The target was the ubiquitin-like protein ATG12 from Triparma laevis.

Target sequence: MSEAASSSTPPAPPPNPPDPKVKIYLMPVGSAPILKRSKFKVSASSPWSQLVMFVRKQLALAPDASLHLYLGSAFSPNMDEQVGGLSECFRVGEELQVQYSIQEAWG

Starting nanobody, numbered sequentially along the chain: EVQLLESGGGLVQPGGSLRLSCAASGRTDNIYSMAWFRQAPGKERELVSEIDVLDPPDYADSVKGRFTISRDNSKNTLYLQMNSLKPEDTAVYYCNAEVSGRRSTRHYWGQGTLVTVSS

This is the structural model for those sequences.
């Protein structure tokens, strides 16, 4: 039996979204755990803090663990900056690549 | 590199329910979002519902309160629970995945599953 189904077929692309979204790729740095959901979309109007809180929750970090999210080599946006604006400046291809690291404190 | 396989379509009476499934396989770690679309005879394909991680699911106005989208990440399976079905819900339902590509985002589509709502 041959594989009969063609690859993707020709349905029209989705209609224009009513609320623009930004594609996110979360990338661990150092000893940070790999997330099960590292790629997703989020509204362009979302504040940076929403990504920080999402990652903290998904990693189930101890209360005293430090979490750092940043763009490029070292830029940490303000918590109220909108992800859409950050994407315009920092995206790689079509995605905003966000690095995250954890630091067990005090040593 | 992502393959999508829908199931669960069929014939149902008005007021009935169906649950559609879409099993995703291949490089599913590259999926940004998943959605259900439908295309009725003689009409353009329309978004039924989309599910994201942070935002609440989106629904077309015509299905709000009757349809529920969900995704089981452990099984890489997207679901659409369709309740209170009406004849105007008759369509081919397609699963869609928006996937990270090397140069740009790609959309992968399933083959579709037919839902017929008729007495």
């Amino acid at each position: 039996m041959s594989e009969a189904a063609s690859s993707s077929t020709p349905p029209a692309p989705p209609p224009n979204p009513p609320d623009p979204k930004v594609k996110i790729y979360l990338m661990p740095v150092g000893s940070a755990p790999i997330l099960k959901r590292s790629k997703f979309k989020v509204s362009a109007s979302s504040p940076w803090s929403q990504l920080v809180m999402f990652v903290r929750k998904q990693l189930a970090l101890a209360p005293d663990a430090s979490l750092h999210l940043y763009l490029g080599s070292a830029f940490s946006p303000n918590m109220d900056e909108q992800v859409g604006g950050l994407s315009e400046c920092f995206r790689v291809g079509e995605e905003l690549q966000v690095q995250y690291s954890i630091q067990e404190a005090w040593g | 590199e992502v393959q999508l396989l829908e199931s669960g379509g069929g014939l149902v009476q008005p007021g009935g329910s169906l649950r559609l499934s879409c099993a995703a396989s291949g490089r599913t770690d590259n999926i940004y979002s998943m959605a259900w679309f439908r295309q009725a005879p003689g009409k353009e394909r329309e978004l039924v519902s989309e599910i994201d991680v942070l935002d609440p699911p989106d629904y077309a106005d015509s299905v709000k309160g009757r349809f529920t989208i969900s995704r089981d990440n452990s099984k890489n399976t997207l679901y659409l629970q369709m309740n209170s079905l009406k004849p105007e819900d008759t369509a081919v339902y397609y699963c869609n995945a928006e996937v990270s590509g090397r140069r740009s985002t790609r959309h992968y589509w399933g083959q579709g599953t037919l839902v017929t709502v008729s007495s």

All structures and effects on binding were computed predictions, not measurements.

With p.Ile31Leu in CDR1, the predicted association seemed to deteriorate relative to the starting design, the initial template. Either side chain only grazed target Lys39. Binder Asp52 gained packing against target Lys41, but binder Asn30 lost its hydrogen bond to target Lys39, so the cost may have been indirect.

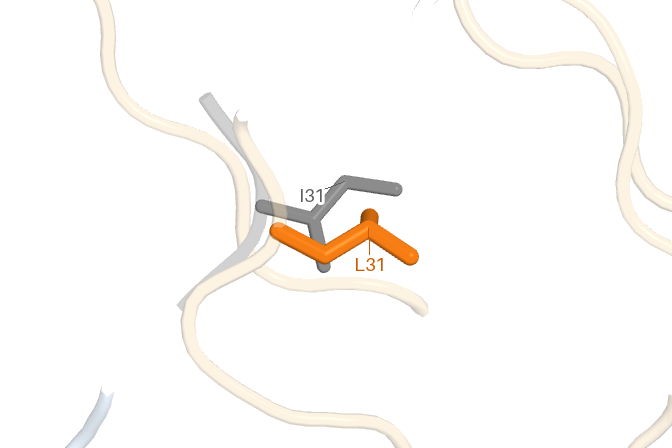
The p.Ile31Leu edit, with the old side chain gray and the new one orange; target residues, otherwise blue, are too distant to appear. Throughout, dashed lines are the polar contacts of just the one model drawn; a bond that most other predictions lack is treated as absent in the text.

According to the prediction, p.Tyr32Phe made the binder no better or worse at holding the target, and the template stayed. The CDR1 ring still lay against target Lys23, Lys39, Phe40, Lys41 and Glu95 in a shifted pose. The hydrogen bond to Glu95 disappeared, suggesting that the hydroxyl was dispensable.

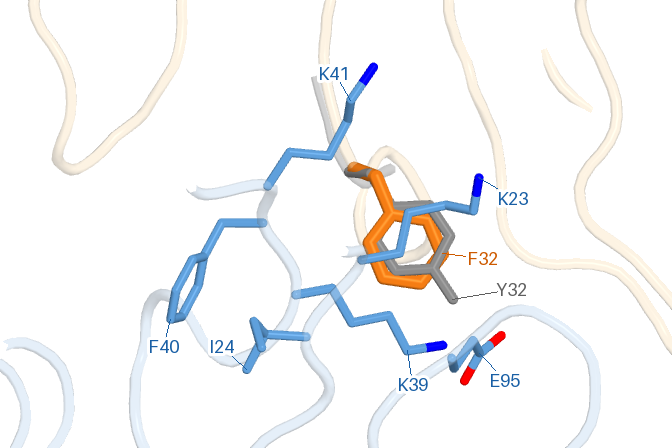
The p.Tyr32Phe edit among target Lys23, Lys39, Phe40, Lys41 and Glu95.

The p.Ser100Gly change in CDR3 hurt predicted binding and was dropped. Serine had both packed against and hydrogen-bonded to target Lys39, whereas glycine offered only a backbone hydrogen bond, and the pose moved. Lost packing and a more flexible loop could both have contributed.

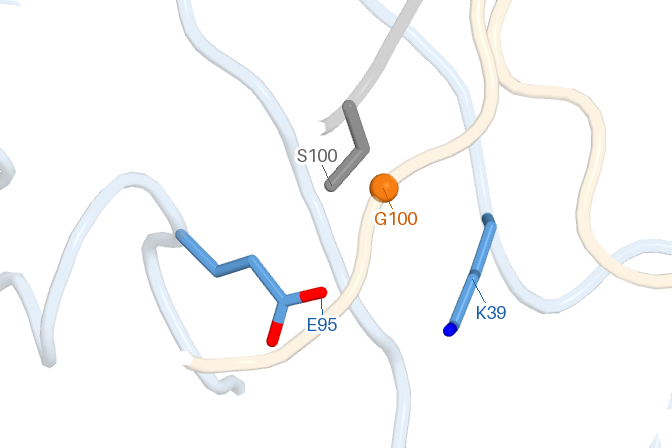
The p.Ser100Gly edit with target Lys39 and Glu95.

With p.Asp58Leu, p.Gly101Tyr, p.Thr105Ser and p.His107Asp, the modelled association seemed to improve, and this variant became the template. Binder Leu58, Tyr101 and Asp107 made no lasting target contact. Ser105 kept threonine's hydrogen bond to target Lys23 but lost its packing there and its bonds to target Glu94. In the shifted pose, binder Arg103 bonded to Glu94 backbone to backbone, while binder Asp52 and Asp55 gained packing on target Lys41 and Ser43, respectively. No single edit could be credited.

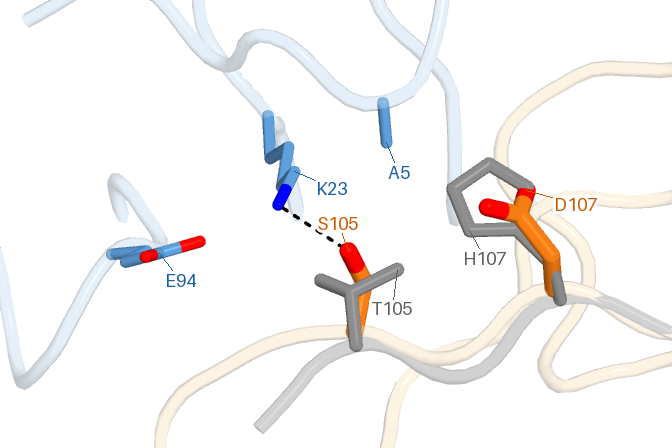
The p.Thr105Ser and p.His107Asp edits with target Ala5, Lys23 and Glu94, the old binder overlaid on the new pose.

According to the prediction, p.Tyr32Asp made the binder far worse at holding the target, and it was discarded. Tyrosine had rested against target Lys23, Lys39, Phe40 and Lys41, but the variant could not be placed reliably. Since phenylalanine had been tolerated, these lysines probably favored a ring along their hydrocarbon stems over a small opposite charge.

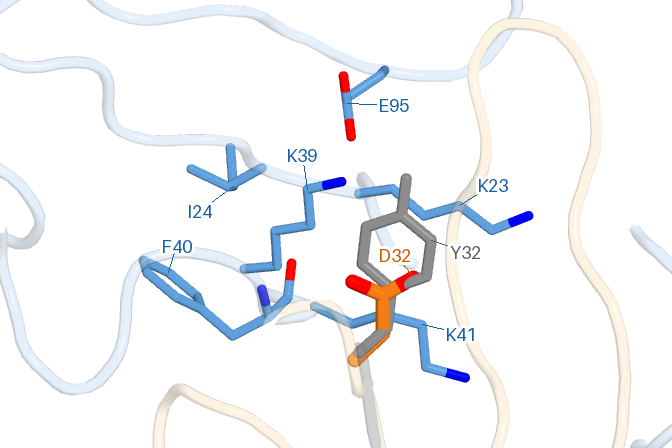
The p.Tyr32Asp variant overlaid on the earlier pose, with target Lys23, Lys39, Phe40, Lys41 and Glu95.

The combined p.Ile31Glu, p.Leu58Ile, p.Arg103Asn and p.Ser105Gln change greatly hurt predicted binding and was not kept. Binder Glu31 formed a salt bridge with target Arg37, Gln105 retained the hydrogen bond to target Lys23, and Ile58 brushed target Lys21. However, the pose shifted, binder position 103 lost its backbone bond to target Glu94, and binder Asn30 released target Lys39. These losses may have outweighed the new charge pair.

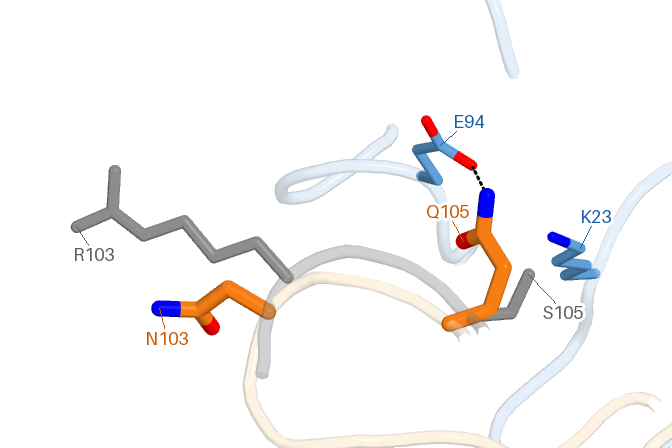
The p.Ser105Gln and p.Arg103Asn edits with target Lys23 and Glu94, the old binder overlaid on the new pose.

With p.Ser104Pro, the computed association seemed to deteriorate sharply, leaving the template unchanged. The serine's hydrogen bond to target Glu94 vanished, as did the backbone bond from binder Arg103, although binder Ser105 gained one to Glu94. Binder Ser100 was left with only a backbone bond to target Lys39. Proline's constrained ring probably distorted CDR3 where it met the target loop.

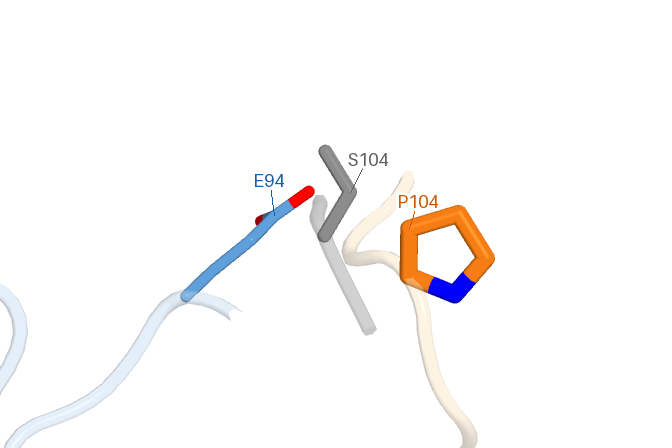
The p.Ser104Pro edit beside target Glu94.

According to the prediction, p.Leu54Ile made the binder better at holding the target, and it entered the template. Both CDR2 side chains packed against target Phe40 and Val42 on a strand, and Gln50 and Phe54 on a helix. The unchanged contacts did not explain the gain, though isoleucine's branching may have fitted this largely hydrophobic patch better.

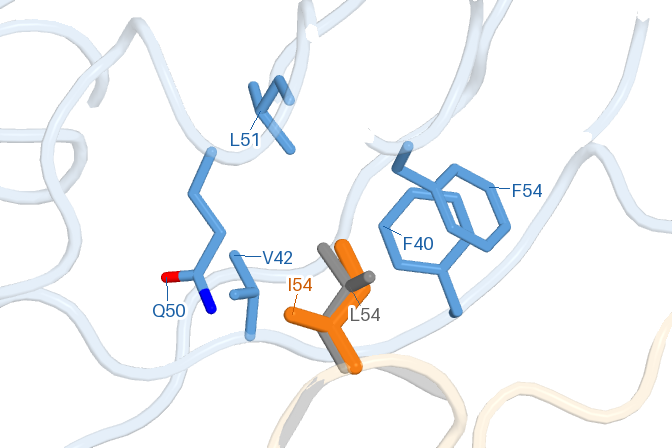
The p.Leu54Ile edit among target Phe40, Val42, Gln50, Leu51 and Phe54.

The p.Val53Pro change helped predicted binding and was carried forward. Proline preserved valine's packing against target Arg37, Phe40 and Phe54, and binder Ser33 gained contact with target Lys41. The ring plausibly steadied CDR2 while still presenting a nonpolar surface to the two phenylalanines.

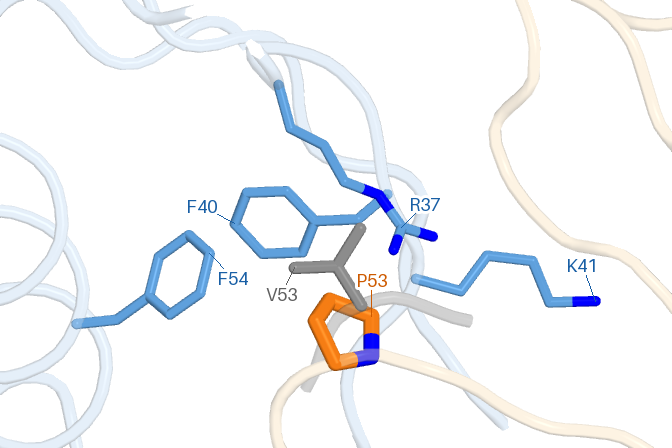
The p.Val53Pro edit with target Arg37, Phe40, Lys41 and Phe54.

With p.Pro53Asp, the modelled association seemed to deteriorate severely, so proline stayed. Aspartate formed a salt bridge with target Arg37 but still lay against target Phe40 and Phe54. The pose moved, adding contacts elsewhere while breaking the bond from binder Asn30 to target Lys39. Placing a charge against aromatic rings likely cost more than the salt bridge returned.

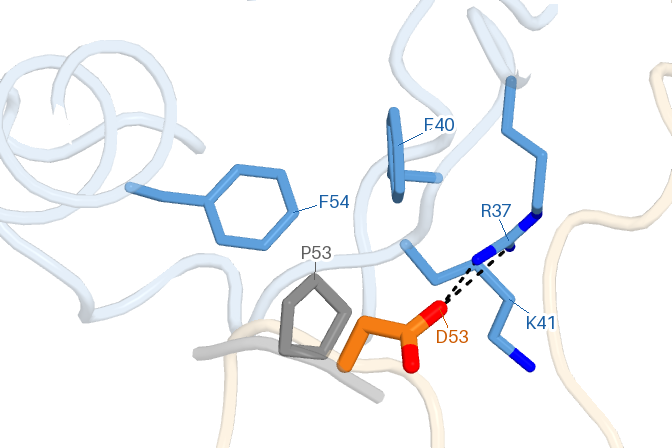
The p.Pro53Asp edit with target Arg37, Phe40, Lys41 and Phe54.

According to the prediction, p.Thr28Ile left the binder's hold on the target about the same, and it was not adopted. Neither residue made a persistent target contact from this CDR1 position. Binder Tyr32 lost its packing against target Lys41 without evident cost.

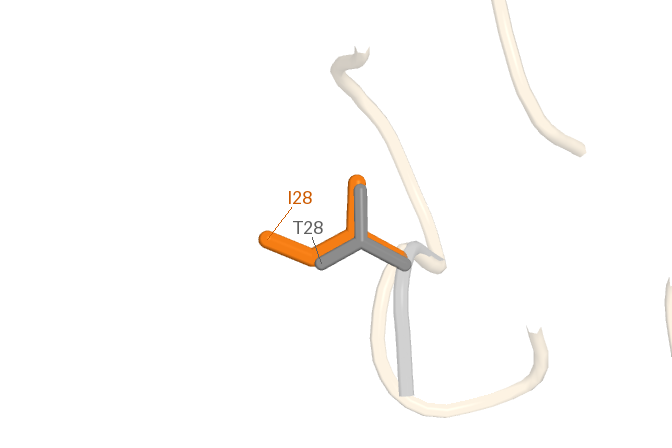
The p.Thr28Ile edit, with the old binder overlaid on the new pose and no target residue near enough to draw.

The p.Leu58Asn change was neutral for predicted binding, and the template kept leucine. Neither side chain engaged the target steadily, which probably explained why a polar residue could stand in for a hydrophobic one.

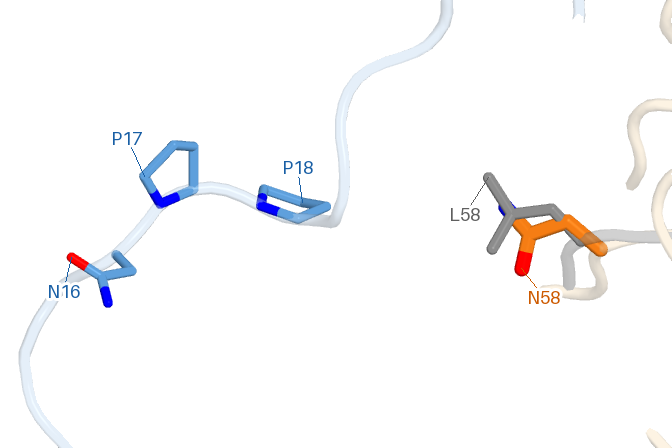
The p.Leu58Asn edit with target Asn16, Pro17 and Pro18.

With p.Ser33Arg, the computed association seemed to deteriorate greatly, and the edit was rejected. Serine had packed against target Lys41, whereas the arginine variant had no dependable pose. A long, positive side chain presumably crowded and repelled that lysine.

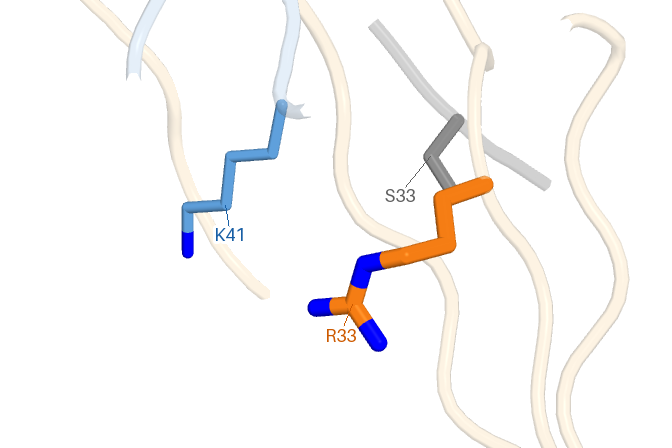
The p.Ser33Arg edit beside target Lys41.

According to the prediction, p.Glu50Tyr made the binder much worse at holding the target, so the template stood. Glutamate had formed a salt bridge with target Lys41, and no reliable pose emerged with tyrosine. The lost charge, the added bulk or both could have been responsible.

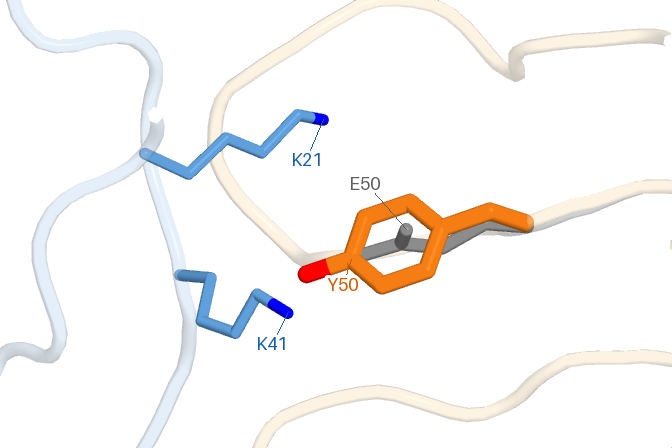
The p.Glu50Tyr variant overlaid on the earlier pose, with target Lys21 and Lys41.

The combined p.Asn30Asp, p.Leu58Thr, p.Arg103Pro and p.Ser104Thr change hurt predicted binding badly and was dropped. Binder Asp30 turned a hydrogen bond with target Lys39 into a salt bridge, and Thr58 remained without steady contact. At target Glu94, binder Pro103 kept the backbone bond and Ser105 gained one, but Thr104 lost serine's hydrogen bond and packing. That loss echoed p.Ser104Pro, although its effect was not isolated here.

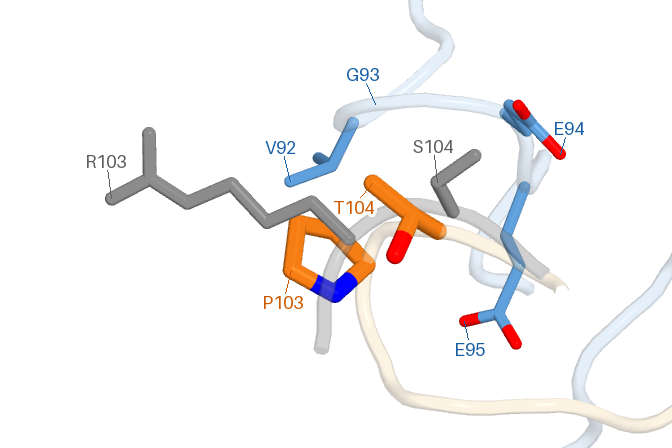
The p.Arg103Pro and p.Ser104Thr edits with target Val92, Gly93, Glu94 and Glu95.

With p.Asp29Ser, p.Tyr32Leu, p.Leu58Tyr and p.Ser104Val, the predicted association seemed to deteriorate steeply, and the template was retained. The variant could not be positioned with confidence. Binder Asp29 had only skimmed target Lys39, and Leu58 had lacked a steady partner. Losing the binder's Tyr32 ring and the Ser104 bond to target Glu94 was therefore the likelier cause, though the edits could not be separated.

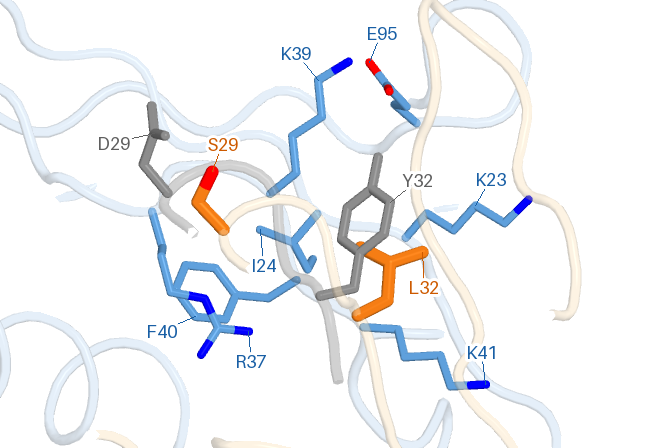
The p.Tyr32Leu and p.Asp29Ser edits with target Lys23, Arg37, Lys39, Phe40, Lys41 and Glu95.

The best design thus carried p.Val53Pro, p.Leu54Ile, p.Asp58Leu, p.Gly101Tyr, p.Thr105Ser and p.His107Asp. It was predicted to bind far better than the starting nanobody, through a confidently modelled interface.

Final sequence: EVQLLESGGGLVQPGGSLRLSCAASGRTDNIYSMAWFRQAPGKERELVSEIDPIDPPLYADSVKGRFTISRDNSKNTLYLQMNSLKPEDTAVYYCNAEVSYRRSSRDYWGQGTLVTVSS

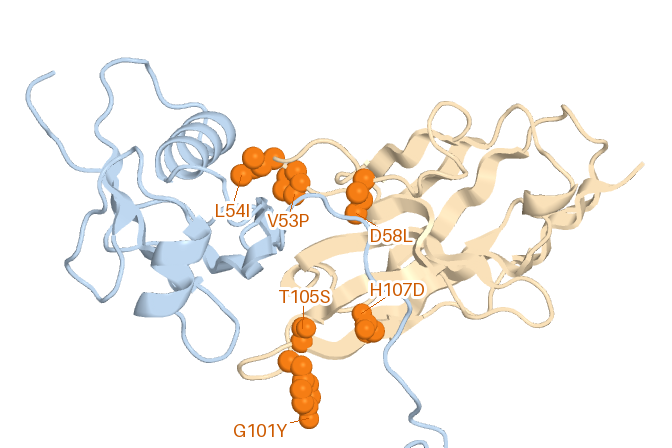
The whole final complex, with the target pale blue, the binder pale orange and side chains that differ from the start as orange spheres.

Overall, the predictions favored a binder that combined nonpolar packing with acidic partners for the target's lysines. Binder Pro53 and Ile54 were the best residues tried against the patch around target Phe40 and Phe54. Binder position 32 appeared to need an aromatic ring, and a small serine suited position 33. Binder Glu50 and Glu98 paired with target Lys41, Glu98 also with target Lys23, and Asp52 and Asp55 with target Lys21, though of these acids only Glu50 was varied. In CDR3, small hydrogen-bonding serines at 100, 104 and 105 met target Lys39, Glu94 and Lys23, respectively.

The predictions disfavored aspartate at binder positions 32 and 53, leucine at 31, arginine at 33, tyrosine at 50, glycine at 100 and proline at 104, and every variant that replaced Ser104 fared far worse. Binder positions 28 and 58 tolerated the single edits tried. New salt bridges did not rescue variants that also put charge on the hydrophobic patch or disturbed the CDR3 contacts with target Glu94.